# Nanobody design against a bacterial four helix bundle protein

The site on this bacterial four helix bundle protein mixes hydrophobic side chains with charged groups and exposed backbone. A binder has to cover the greasy parts without leaving buried polar groups short of partners. All structures and binding effects described here are computed, with none measured.

Target: MKFEDLDVWKRSARLSADIYKALINLKDYGFKDQITRSGLSIPSNIAEGMERESPKECINFLSYAKGSCGELRTQVYIGMDIGYINEQSGKLWINETREISAMLVGLEPISVGHVHMVRALPTGLLGHV

Starting nanobody: QVQLVESGGGLVQAGGSLRLSCAASGFTNRVLAVAWYRQAPGKEREWVAAIITGLPAPRYADSVKGRFTISRDNAKNTVYLQMNSLKPEDTAVYYCNVVAKRPGPGTVDYWGQGTQVTVSA

Co-folded model of the target and the binder:
């Protein structure tokens, strides 16, 4: 399967492009450079991870992409607060970073586990742990 | 404590099949990947197959594509490697590997003790 076939790659690439387009006339070049770099890093790291044979290397790049989601989301919140990003676009982008991040880790609903344990059992590929 | 126990290895003739199992228990952290590795005598351990959490398809080393299939049974916390059309060069100790998220930065690897696969001509 090629990375171009992944929904998570397609959505992150679109998000990156949308941010570039929305901020094309922004004159704060420092903010613009940082936020567009963060946005671009998400699909770039997904693609890099998919091209790696080693599962551990692939996981590392997917982890970098997830980190870029958090960085981008922070910058979108700040951009909204300082007036660089309109509220409608900012809310859509924040939600998209959350969904992309969830896709990268394969999140499942947290379930309440054992009577003697504080938190629900972690979920993942092997299920119950 | 985390435990990975492989089984299903053995002696088989070329062209034959084996199914390896890896029973997992004791995980409290999010599992990021499950994989099979192998190590032939005098060689470095090499990756064979993996399922990465969040990706839709399993991944395989070129040397085993079309012959091996990795799968999982989440209800049993077990990972499988179906090995078909076995060749003498597949002879190795096969290891189950689980990559989990650490509470802090990074990941941690867990390994089983290995199960021997010997393919005779």

Numbering is sequential along each chain, not an antibody scheme. Target residues are labelled as such, and all others belong to the binder.

At the start, framework W47 and CDR2 residues A50 and I52 surround target P55, while CDR1 L32 and CDR3 V99 rest on target I59. This design is the first running best.

## N to D at position 29, R to F at position 59

The predicted effect of these changes is a decrease in binding, so neither is kept. N29 in CDR1 has no stable contact. R59 in CDR2 hydrogen-bonds to the backbone of target M50 and R52, which phenylalanine's ring cannot do. The variant has no reliable pose, leaving the cause uncertain.

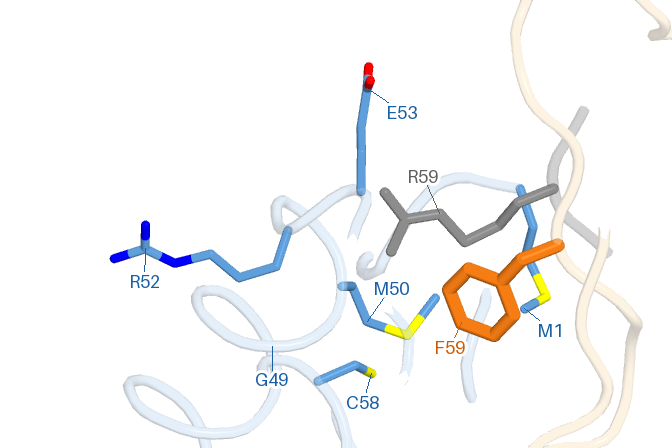
R to F at position 59 near target M50, R52 and C58, with the old side chain gray, the new one orange and target residues blue. In every panel, a dashed line is a polar contact in that particular model; the text goes by what most predictions agree on, which may be fewer bonds.

## T to I at position 28, V to I at position 99

With these changes, the binder is predicted to bind better, and the variant becomes the running best. T28 in CDR1 only grazes target V129, whereas I28, in a shifted pose, makes a backbone hydrogen bond with target I110. The longer I99 keeps target I59 and adds target K56. Either change could be responsible.

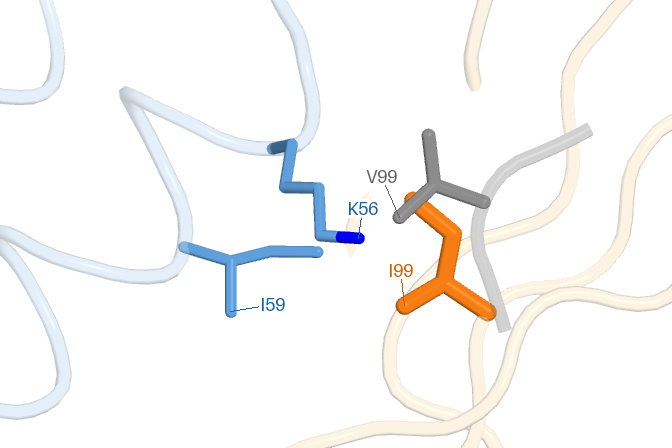
V to I at position 99 beside target K56 and I59.

## G to Y at position 26, F to A at position 27, R to F at position 59, I to Y at position 99

Computed binding is about unchanged relative to the running best, which stays. Positions 26 and 27 lose their contacts, and Y99 keeps the partners of I99. F59 trades backbone hydrogen bonds for packing against target M50 and C58, so an aromatic ring appears tolerable here in some combinations.

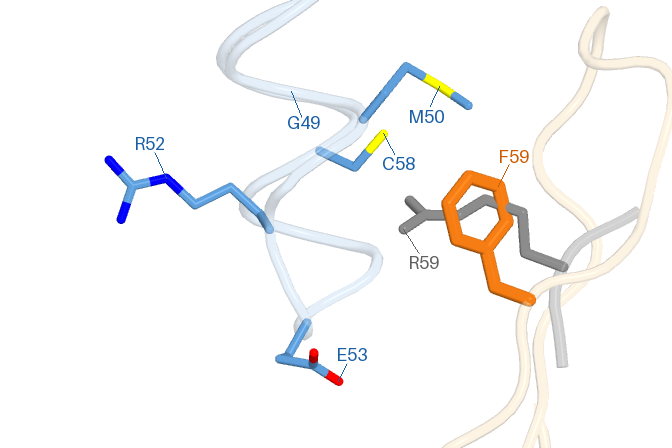
R to F at position 59 near target M50, R52 and C58.

## F to M at position 27, I to T at position 28, I to L at position 52, D to A at position 109

Given these changes, the model expects greatly diminished binding, and they are dropped. Alanine removes the salt bridge between CDR3 D109 and target K56. Leucine alters the branching of a side chain lying against target P55 and C58. Both might matter, but no dependable pose emerges to show this.

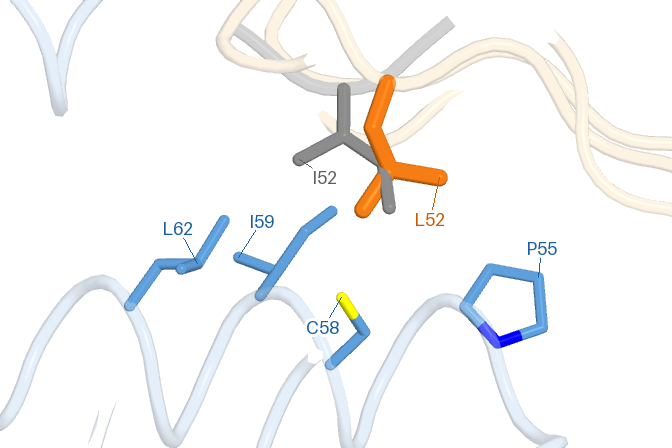
I to L at position 52 near target P55 and C58.

## V to I at position 31, D to Y at position 109

Predicted binding decreases, and the running best stands. The pose shifts, and I31 in CDR1 loses the contact V31 has with target I110. Y109 lies against target K56 but cannot pair with its charge, plausibly a poor exchange for the salt bridge.

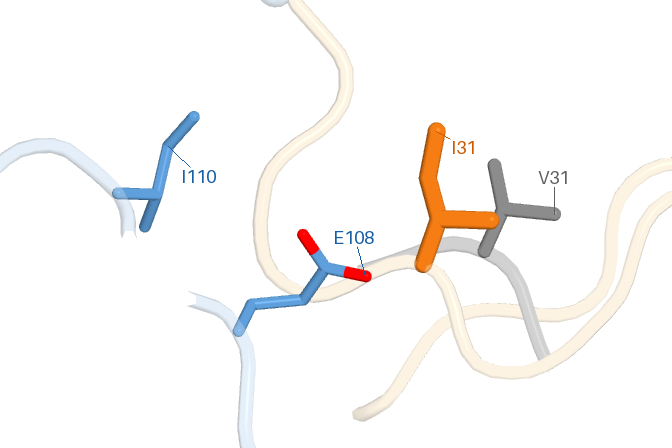
V to I at position 31 near target E108 and I110.

## G to H at position 26, F to Y at position 27, I to Y at position 52, G to L at position 54

The binder is expected to bind worse with these changes, so none carries forward. G54 in CDR2 skims target M103, L104 and G106. Bulk there or at position 52 may crowd the interface, although the modelled pose is too uncertain to tell.

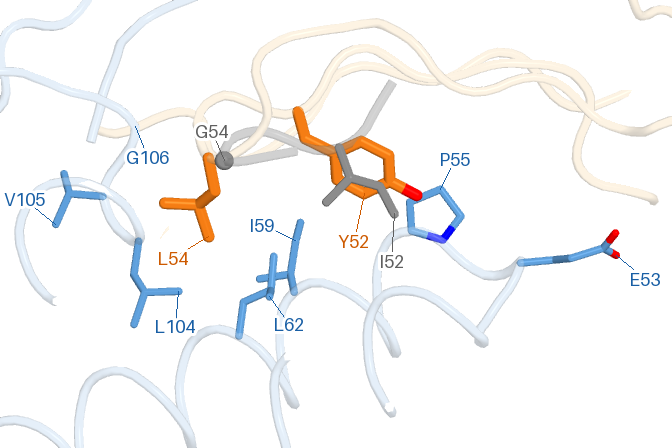
I to Y at position 52 and G to L at position 54 near target P55, L104 and G106.

## V to L at position 34, T to V at position 53, P to R at position 56, P to L at position 58

Computed binding improves, making this the running best. P56 in CDR2 rests on target M1 and L6. In the shifted pose, R56 instead hydrogen-bonds to the backbone of target M103 and L107 and forms a salt bridge with target E108. L34 picks up target L125, V53 loosens contact with target G106, and position 58 still has no stable partner. Arginine's polar contacts are a plausible, though not isolated, source of the gain.

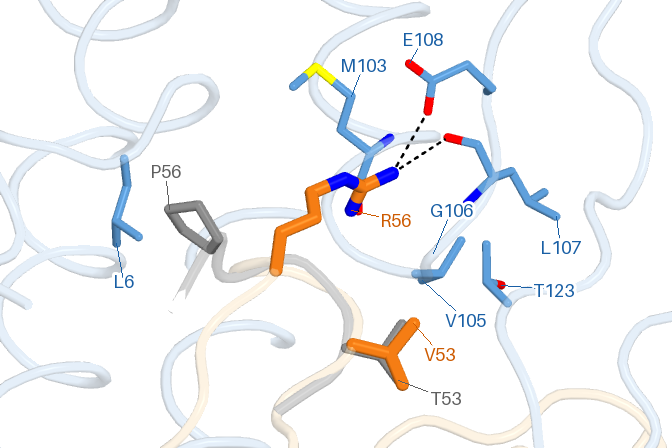
P to R at position 56 and T to V at position 53 near target M103, G106, L107 and E108.

## K to A at position 101

The model expects improved binding from this change, and it is kept. Neither residue at this CDR3 position holds a steady target contact, so the contacts do not explain the gain.

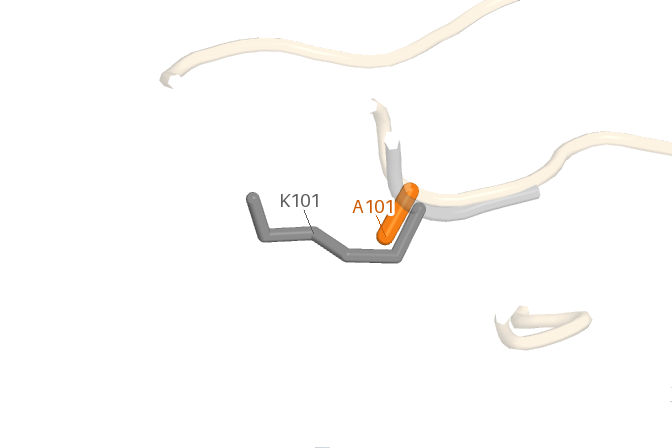
K to A at position 101, with no target residue close enough to be drawn.

## I to W at position 52

The predicted result is a large decrease in binding, and I52 stays. Tryptophan still meets target P55 and C58, but R30 loses target V105, A33 loses target I59, and R56 loses its hydrogen bond to target M103. The large ring probably disturbs the surrounding fit.

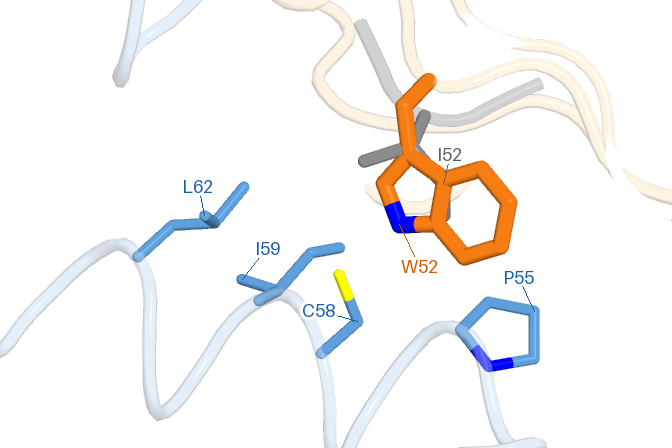
I to W at position 52 beside target P55 and C58.

## I to M at position 28, L to Y at position 32

The binder is predicted to bind about equally well, and the running best remains. M28 keeps target L125 and adds target L126, but lacks the backbone hydrogen bond I28 now makes with target G127. Y32 keeps target I59 and reaches target V105. The added packing brings no evident net benefit.

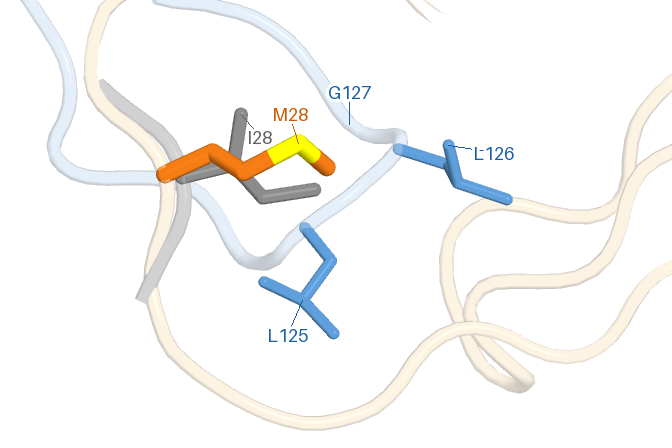
I to M at position 28 near target L125, L126 and G127.

## F to L at position 27, R to M at position 56

Modelled binding is weakened relative to the running best, so both changes are discarded. L27 loses contact with target G127. M56 only brushes target M1, and its nonpolar side chain can replace neither arginine's hydrogen bonds nor its salt bridge, a likely cost.

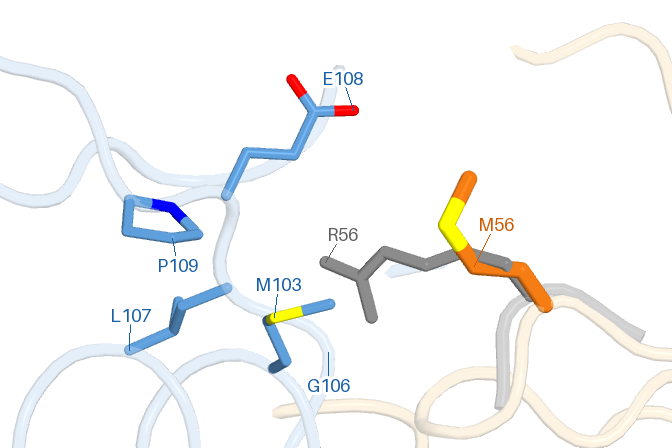
R to M at position 56 near target M103, L107 and E108.

## F to I at position 27, I to V at position 28, L to R at position 55, R to K at position 56

Given these changes, expected binding is greatly diminished, and none is retained. L55 in CDR2 sits against target L6 and L62, an unpromising place for a charge. Lysine preserves the charge at position 56 but lacks arginine's broad hydrogen-bonding head. Without a trustworthy pose, these explanations are tentative.

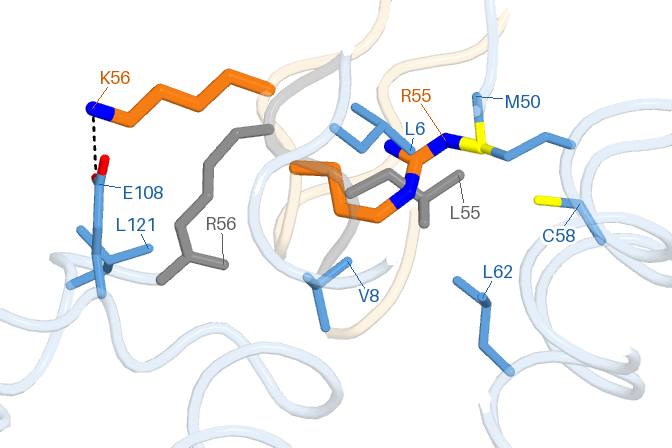
L to R at position 55 and R to K at position 56 near target L6, L62 and E108.

## F to L at position 27, G to D at position 54

Predicted binding falls sharply, and the running best holds. L27 again loses its contact. D54 presses on target V105, the pose shifts, and R56 loses its backbone hydrogen bonds. This suggests a charged side chain fits poorly in the tight, nonpolar space around glycine.

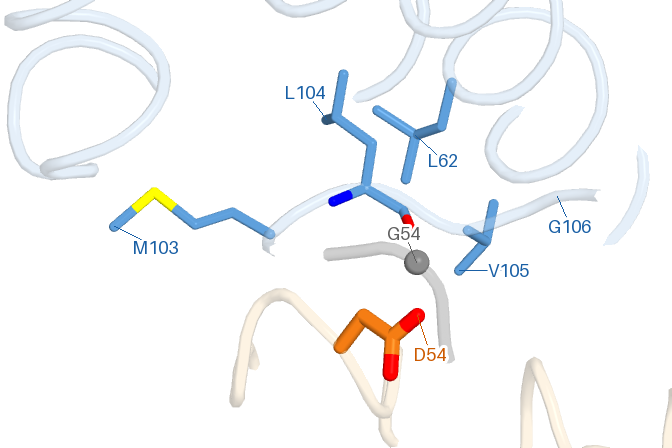
G to D at position 54 near target M103, L104 and V105.

## I to T at position 28, A to D at position 35, V to I at position 53, T to S at position 107

With these changes, the binder is predicted to bind better, and all carry forward. D35 in CDR1 and I53 in CDR2 turn glancing contacts into packing against target P55 and G106, respectively, which may explain the gain. S107 in CDR3 remains marginal. T28 loses isoleucine's contacts, so these appear dispensable here.

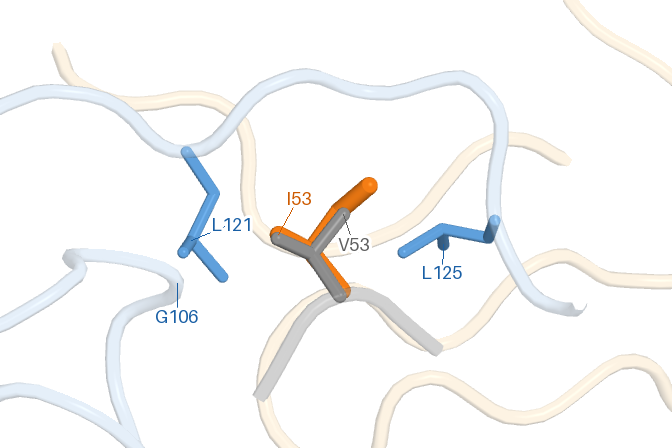
V to I at position 53 near target G106, L121 and L125.

## R to W at position 30, L to D at position 32, G to A at position 54, R to K at position 56

Computed binding is greatly weakened relative to the running best, and the changes are dropped. In a shifted pose, W30 meets target A120 instead of target V105, D32 puts a charge against hydrophobic target I59, and A54 presses on target L104. K56 holds none of arginine's contacts. Any of these could contribute.

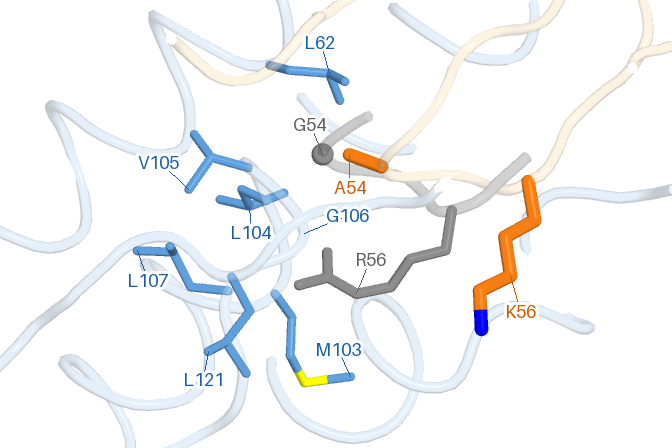
G to A at position 54 and R to K at position 56 near target M103, L104 and L107.

## What this target wants from a binder

The overall best differs from the start by L34, D35, I53, R56, L58, I99, A101 and S107. Its predicted binding is far better, with a confidently modelled interface.

Final nanobody: QVQLVESGGGLVQAGGSLRLSCAASGFTNRVLALDWYRQAPGKEREWVAAIIIGLRALRYADSVKGRFTISRDNAKNTVYLQMNSLKPEDTAVYYCNVIAARPGPGSVDYWGQGTQVTVSA

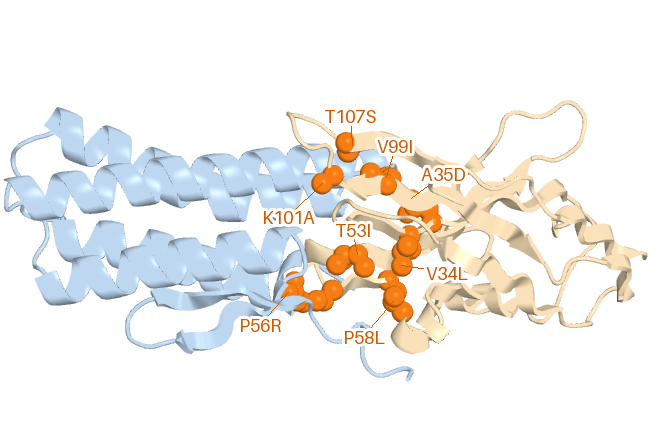
The final complex, with the target pale blue, the binder pale orange and side chains that differ from the start as orange spheres.

The predictions favor a nonpolar core: W47, A50 and I52 around target P55, L32, A33 and I99 on target I59, and L55 against target L6, M50 and L62. Around it, they favor arginine at position 56 for the backbone of target M103 and L107, and aspartate at position 109 for target K56. R59 also binds target backbone, though phenylalanine is tolerated in one combination. Alanine is preferred to lysine at position 101, for unclear reasons.

The clearest thing to avoid is tryptophan at position 52. Predicted binding also drops in variants with other replacements of I52, any tested side chain at position 54, a charge at position 32 or 55, or the loss of R56 or D109, although those changes always come with others.